Nanobody mutations against an ArsR family regulator

The target is an ArsR family transcriptional regulator from Alphaproteobacteria, and the sequence used may be just one domain of it.

Target sequence: MIWPVRQVATEKRRLEVLRYLASVGGYEANASLIKEHLRYVGVPTSGDELDACLMWLADFDLVIPRRFVYSANAGQSSELIVRVTETGRDVAQGYQAVPGIMQPDP

Starting nanobody sequence: QVQLQESGGGLVQPGGSLRLSCAASGFTFSSTNFRWYRQAPGEEREFVAFIWKSGGWTNYADSVKGRFTISRDNGKNTLYLQMNSLKPEDTAVYFCVAVIRPGVLSWGQGTQVTVSS

Structure prediction before any mutation:
Amino acid sequence: MIWPVRQVATEKRRLEVLRYLASVGGYEANASLIKEHLRYVGVPTSGDELDACLMWLADFDLVIPRRFVYSANAGQSSELIVRVTETGRDVAQGYQAVPGIMQPDP
Amino acid sequence: QVQLQESGGGLVQPGGSLRLSCAASGFTFSSTNFRWYRQAPGEEREFVAFIWKSGGWTNYADSVKGRFTISRDNGKNTLYLQMNSLKPEDTAVYFCVAVIRPGVLSWGQGTQVTVSS
């Protein structure tokens, strides 16, 4: 079966977000670090593509996003912090399959 | 029994404002992600806005960004869409959408918004 390149990238993006978050201490990272990791593993991702991916993952209870507000020179700024859930870690490790997410190799 | 009831639609002139409401029952509102979708005649349903269960993250379609605001009142089990600077292309049926279980969406009946010249 030959998959369209965009669909393969979408499903790989979802997997690689979960795998990254599962690999970092505390199981959470900001969206900028997630985006940089995706570029490193060959799934370059725009801001809009990352937002769509994270909304999708959140709908399946695989991630928990939260807004972190902090002070900056020009006033308050915010970052999106994303934590992987236990279910998200199981998917990243291949212990659970979810349609729409690429399965990791054995 | 899951229930989603939209209200607040109507006829408005270009440049006007409307506030849509979605009253929800039959599930735990405060632990649920919500979306607004819209569908114009002869077109596919289009994503409009998203709100995370805590209200701390929202996202919008480019076509409505800066004009529409999604919000929620967990005390009233009600989702809102504030629509400002309305344009004729915003004419559509607007649907409240809840994620009632992981990956399971429930849709309201929709409320008509008409922006006419």

The site on the target spans a helical stretch from D48 to F60, the loop residue D61, and strand residues V63 to R67 and L80. Numbering is sequential along each chain and follows no antibody scheme. All structures and binding outcomes here come from computation, not experiment. Each variant is compared with its parent, the best design up to that point.

1. What does N33->G/F50->P do? It is predicted to impair binding severely. In the parent, N33 in CDR1 hydrogen-bonds to the target's D59, and F50 in CDR2 rests against the target's M55. Glycine has no side chain to bond with, and proline may distort the backbone. The variant cannot be placed reliably, and either mutation could be responsible.

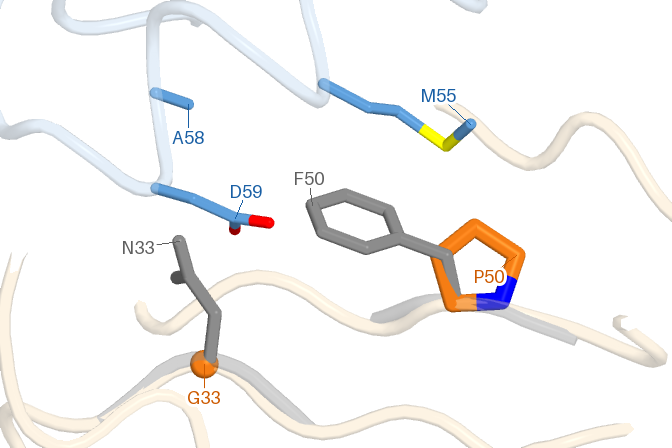
N33->G/F50->P overlaid on the parent's pose near target M55, A58 and D59, with old side chains gray, new ones orange and target residues blue. The close-ups each come from a single predicted structure, whose polar contacts are dashed; the text counts only contacts that most of the models share.

2. How does R35->I/N59->K fare? Binding is predicted to weaken sharply. The binder's R35 in CDR1 forms a salt bridge with target D59, which isoleucine cannot do. The binder's N59 in CDR2 lies against target D51 and M55, where lysine would add length and charge. With no trustworthy pose, the two effects cannot be separated.

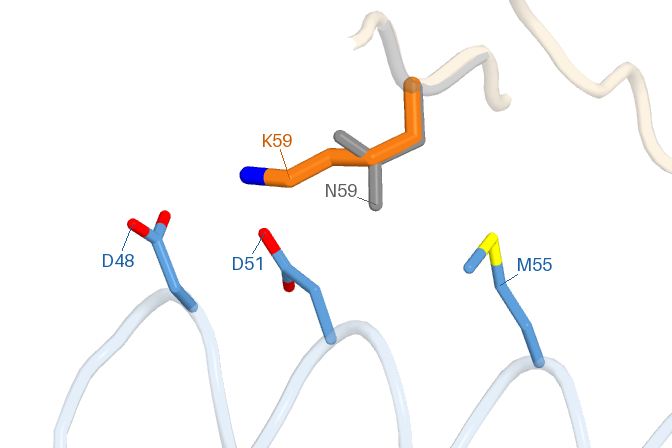
N59->K overlaid on the parent's pose, with target D48, D51 and M55.

3. What about R35->G/N59->K? This pair is also predicted to impair binding greatly, leaving the pose uncertain. Like isoleucine, glycine offers target D59 no positive charge. Any attraction between the new lysine and target D51 appears insufficient to compensate.

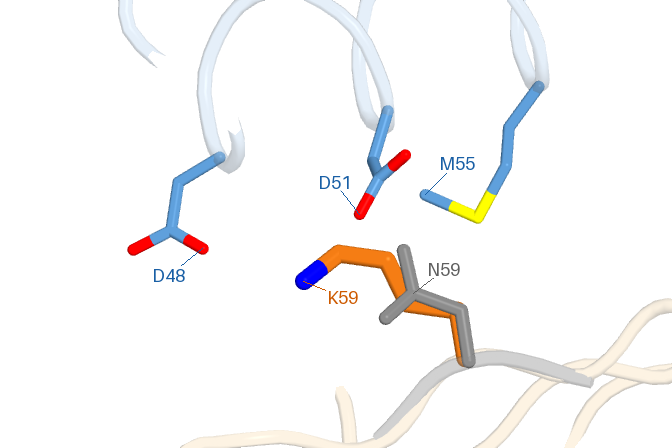
N59->K on the parent's pose, beside target D48, D51 and M55.

4. What follows from G56->A? It is predicted to weaken binding. The binder's G56 in CDR2 only grazes target R67, yet adding a methyl group leaves no dependable pose. That faint contact explains little; the loop may need a backbone conformation that glycine adopts most easily.

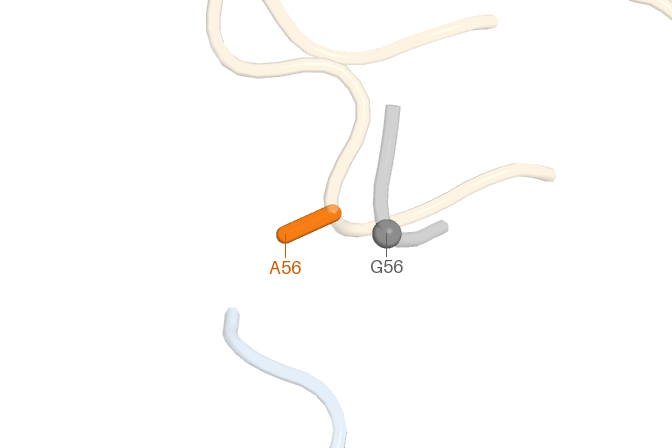
G56->A, with no target residue near enough to be drawn.

5. How does R35->G behave alone? It is predicted to impair binding severely. The arginine that pairs with target D59 is gone, and the complex is no longer well defined. This mutation suffices for a large loss, so the salt bridge is probably an anchor, and the earlier pairs say little about lysine at binder position 59.

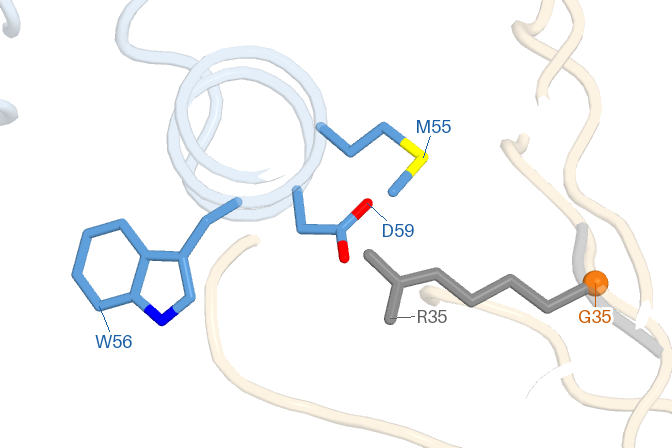
R35->G overlaid on the parent's pose, with target M55, W56 and D59.

6. What happens with F50->L/P102->H? A large weakening of binding is predicted. Leucine is hydrophobic but lacks the flat ring that binder F50 lays against target M55. Histidine replaces a CDR3 proline that sits against target F60 and D61. No convincing pose emerges, and the cost could come from either site.

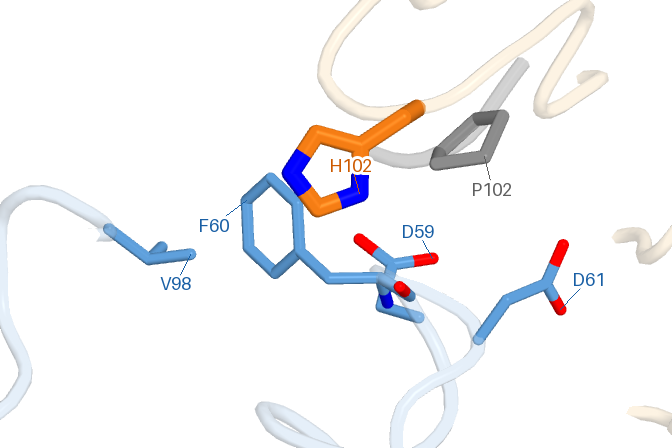
P102->H, with target D59, F60, D61 and V98.

7. And P102->I by itself? It is predicted to impair binding, and the placement becomes uncertain. Isoleucine could in principle cover target F60 as the binder's proline does, so hydrophobicity seems not to be enough. Proline's compact ring, or its restraint on CDR3, may be what counts.

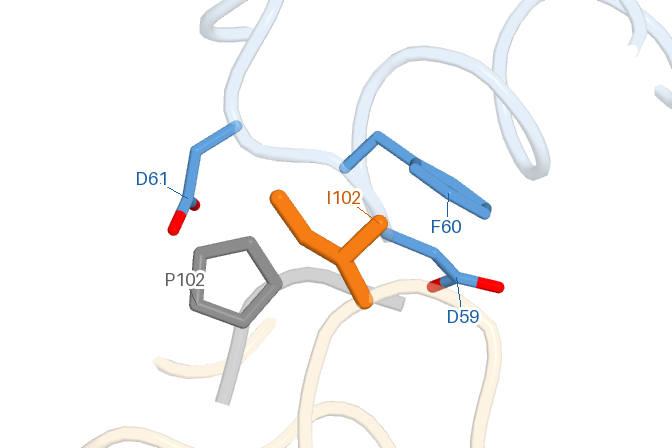
P102->I, with target D59, F60 and D61.

8. Where does F50->D/G56->I lead? It is predicted to weaken binding greatly. Aspartate would put a charge against target M55, on an already acidic helix, while isoleucine puts a branched side chain at the glycine near target R67. Both could plausibly hurt, but there is no reliable pose to check.

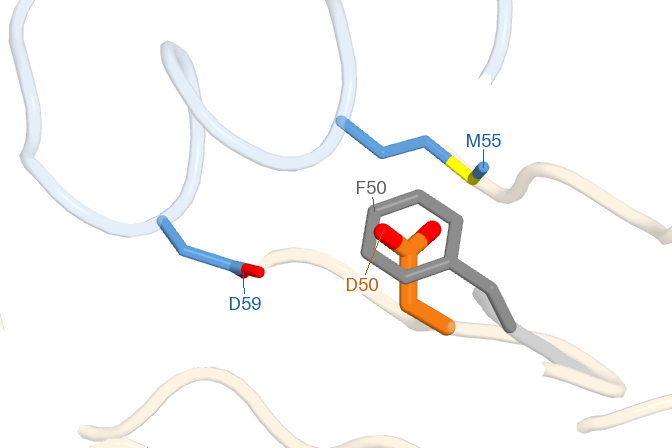
F50->D, with target M55 and D59.

9. What is the effect of R101->Y/P102->Y? The pair is predicted to impair binding. In CDR3, R101 makes only glancing contact with target D59, while P102 lies against target F60 and D61. The variant has no settled pose. Losing the proline could account for this, as with isoleucine, so the role of R101 stays open.

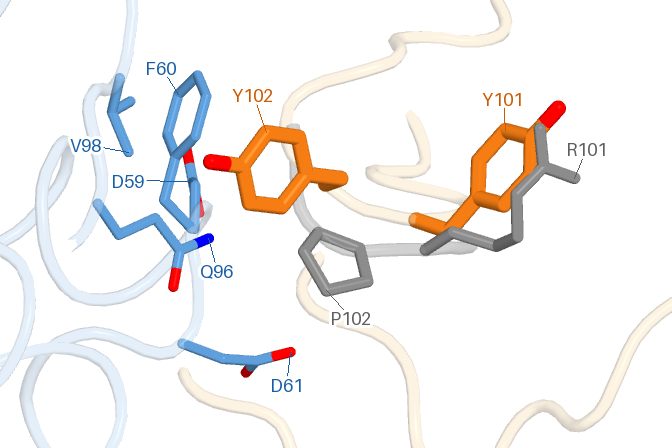
R101->Y/P102->Y, with target D59, F60, D61, Q96 and V98.

10. How does F50->Q/N59->D compare with the parent? Binding is predicted to weaken substantially, with no credible pose. Both original binder residues touch target M55. Glutamine trades an aromatic face for a polar amide, and the new aspartate may be repelled by target D51.

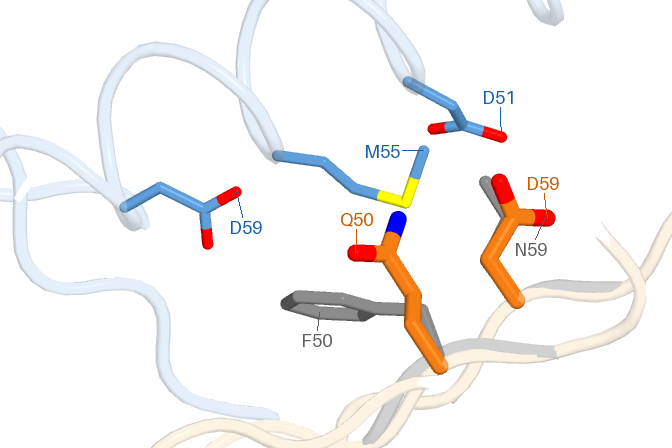
F50->Q/N59->D overlaid on the parent's pose, with target D51, M55 and D59.

11. What comes of W57->P/N59->D? It is predicted to impair binding severely. The binder's W57 in CDR2 covers a hydrophobic patch formed by target L54, M55, P65 and L80, which proline is too small to span. The aspartate again brings negative charge toward target D51. The pose is unresolved, and neither mutation can be singled out.

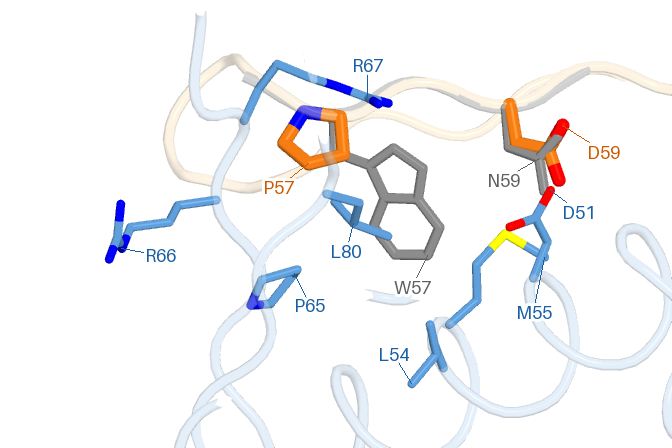
W57->P/N59->D overlaid on the parent's pose, with target D51, L54, M55, P65, R66, R67 and L80.

12. What does N33->D/G56->S bring? It is predicted to weaken binding sharply, and no firm placement is found. Aspartate resembles the binder's N33 in shape, but turns a hydrogen-bond donor to target D59 into a like charge. Serine replaces the glycine near target R67 and may add to the cost.

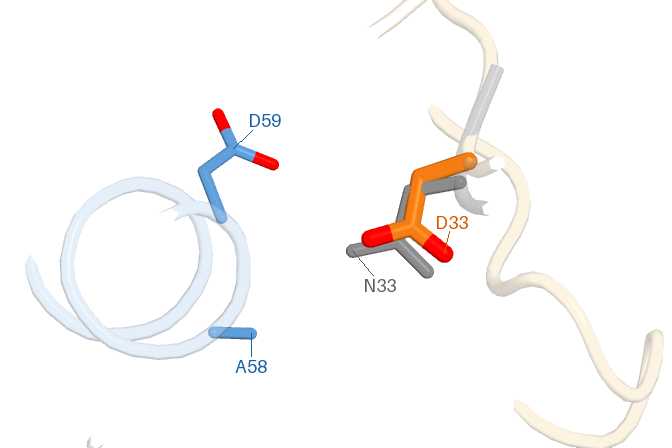
N33->D, with target A58 and D59.

13. How does V99->N fare? It is predicted to strengthen binding greatly, and this variant becomes the parent. In CDR3, asparagine lies against target D59 just as valine did, but a polar amide probably suits that charged neighbor better. Elsewhere, binder G56 gains a backbone-to-backbone hydrogen bond with target R67, suggesting that the whole nanobody seats better.

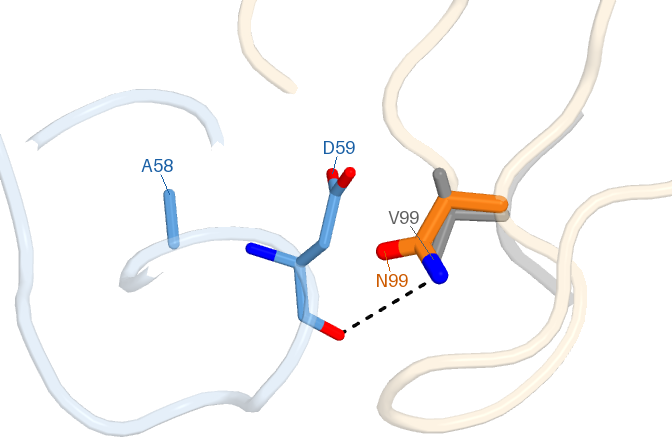
V99->N, with target A58 and D59.

14. What happens when R35->Y/N99->D is made in this parent? It is predicted to impair binding severely. Tyrosine cannot reproduce the salt bridge to target D59, and aspartate sets a negative charge beside that same residue. Lost attraction and added repulsion may both explain the lack of a dependable pose.

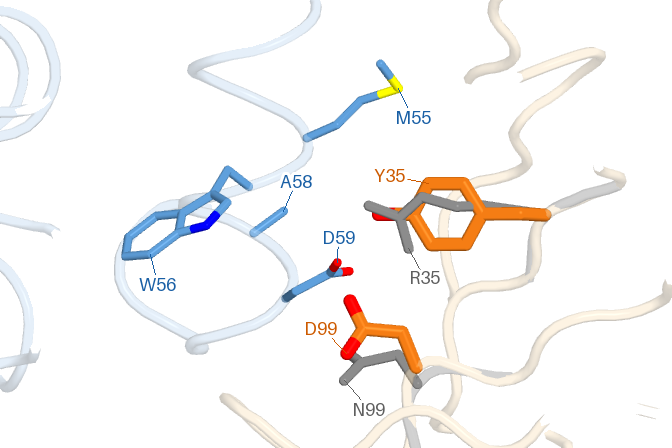
R35->Y/N99->D overlaid on the parent's pose, with target M55, W56, A58 and D59.

15. And R35->G/N59->G? A large weakening of binding is predicted, with the pose left undetermined. The glycines remove the side chain that pairs with target D59 and the one that meets target D51 and M55. Since R35->G alone was costly in the starting design, this says little about binder N59.

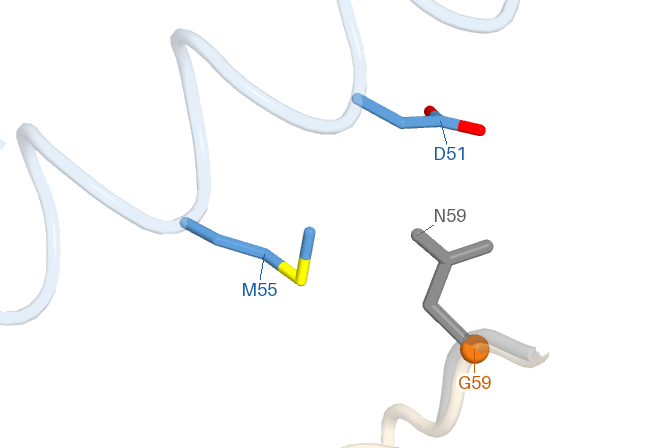
N59->G overlaid on the parent's pose, with target D51 and M55.

16. What does T32->S/R101->A do? It is predicted to improve binding, and both mutations are carried forward. Binder position 32 in CDR1 has no lasting target contact with either residue, and position 101 only brushes target D59 before and after. The contacts do not explain the gain or show which mutation provides it.

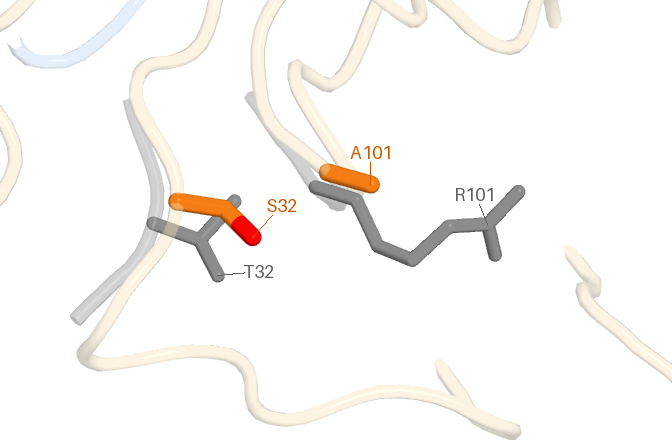
T32->S/R101->A, with no target residue near enough to be drawn.

17. What is the result of R35->K/N99->Y? It is predicted to weaken binding greatly, and no reliable pose remains. Lysine keeps the charge facing target D59 but lacks arginine's reach and forked hydrogen-bonding group. In this parent, binder N99 both rests on target D59 and hydrogen-bonds to its backbone, where tyrosine may be too bulky. Whether lysine alone would serve is unknown.

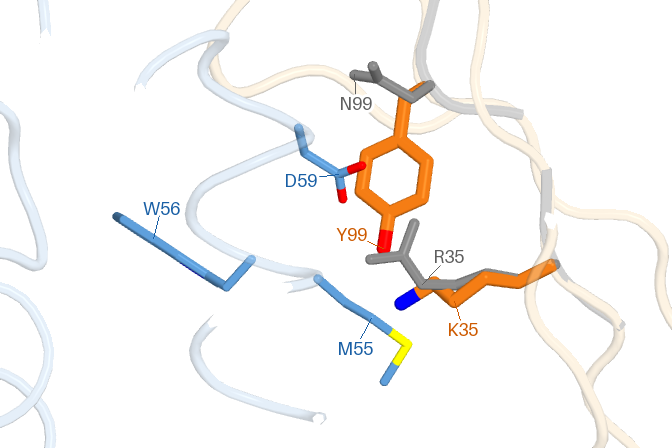
R35->K/N99->Y overlaid on the parent's pose, with target M55, W56 and D59.

18. How does W52->H/S54->E turn out? It is predicted to strengthen binding, and both CDR2 mutations join the parent. Histidine keeps tryptophan's contact with target I64 and P65 but gives up A58, whose backbone now hydrogen-bonds to binder N33. Where serine had no stable contact, glutamate lies against target I64 and forms a salt bridge with target R66. The charge pair is a plausible source of the gain, though neither mutation is tested alone.

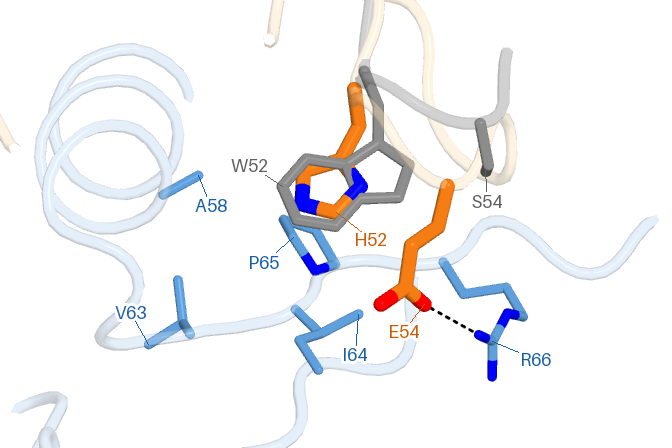
W52->H/S54->E, with target A58, V63, I64, P65 and R66.

19. What does L105->H do? It is predicted to leave binding essentially unchanged, so the parent is kept. Leucine in CDR3 only skims target D59, whereas histidine sits against it and forms a hydrogen bond. That aspartate already has several partners, and another may barely repay the cost of shedding water.

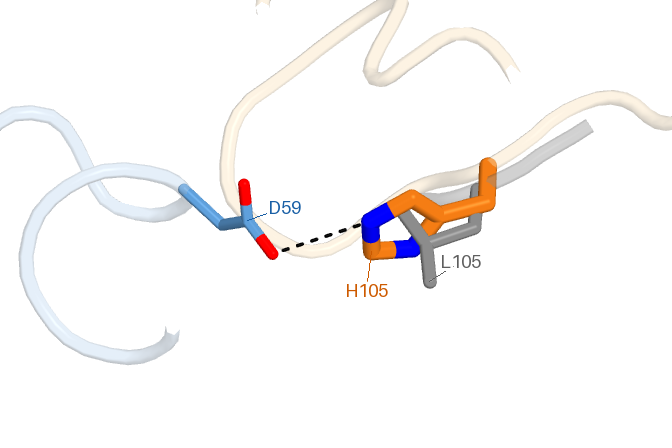
L105->H, with target D59.

The best design overall is variant 18, which carries T32->S/W52->H/S54->E/V99->N/R101->A. It has a confidently modelled interface and is predicted to bind far more strongly than the starting nanobody.

Final nanobody sequence: QVQLQESGGGLVQPGGSLRLSCAASGFTFSSSNFRWYRQAPGEEREFVAFIHKEGGWTNYADSVKGRFTISRDNGKNTLYLQMNSLKPEDTAVYFCVANIAPGVLSWGQGTQVTVSS

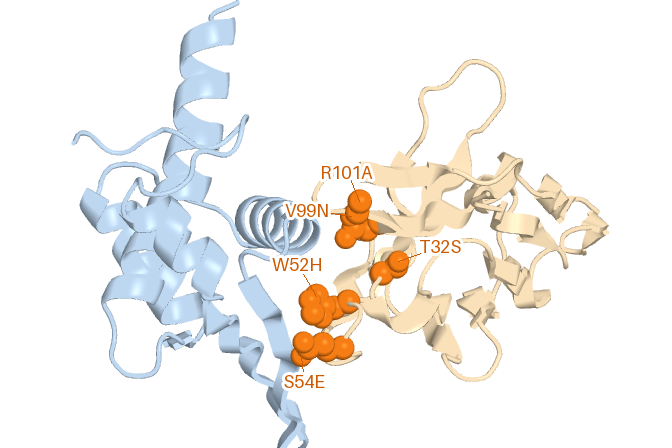
The whole final complex, with the target pale blue, the binder pale orange and side chains that differ from the start as orange spheres.

The predictions favor a binder organized around the target's D59. Binder R35 supplies a salt bridge, N33 and N99 supply neutral hydrogen-bonding amides, and G103 bonds backbone to backbone. Arginine at 35 and asparagine at 99 have the clearest support, since single mutations test both positions.

Target M55 and the nearby L54, P65 and L80 appear to want broad hydrophobic cover, provided by binder W57 and, over M55, by F50 and framework F47. The neutral binder N59 borders this patch at target D51. Evidence for F50, W57 and N59 comes only from paired mutations, and F47 is untested.

Along the target's strand, the predictions favor the combination of binder H52 against I64 and P65 with E54 opposite R66, as well as glycine at 56 for the backbone bond to R67. Binder K53 also pairs with target D61 in the final model.

The predictions argue against removing R35, replacing G56 or P102, or stripping aromatic cover from target M55. They also caution against acidic side chains at binder positions 33, 50, 59 and 99, which face the target's acidic helix, although each was tried only alongside another mutation.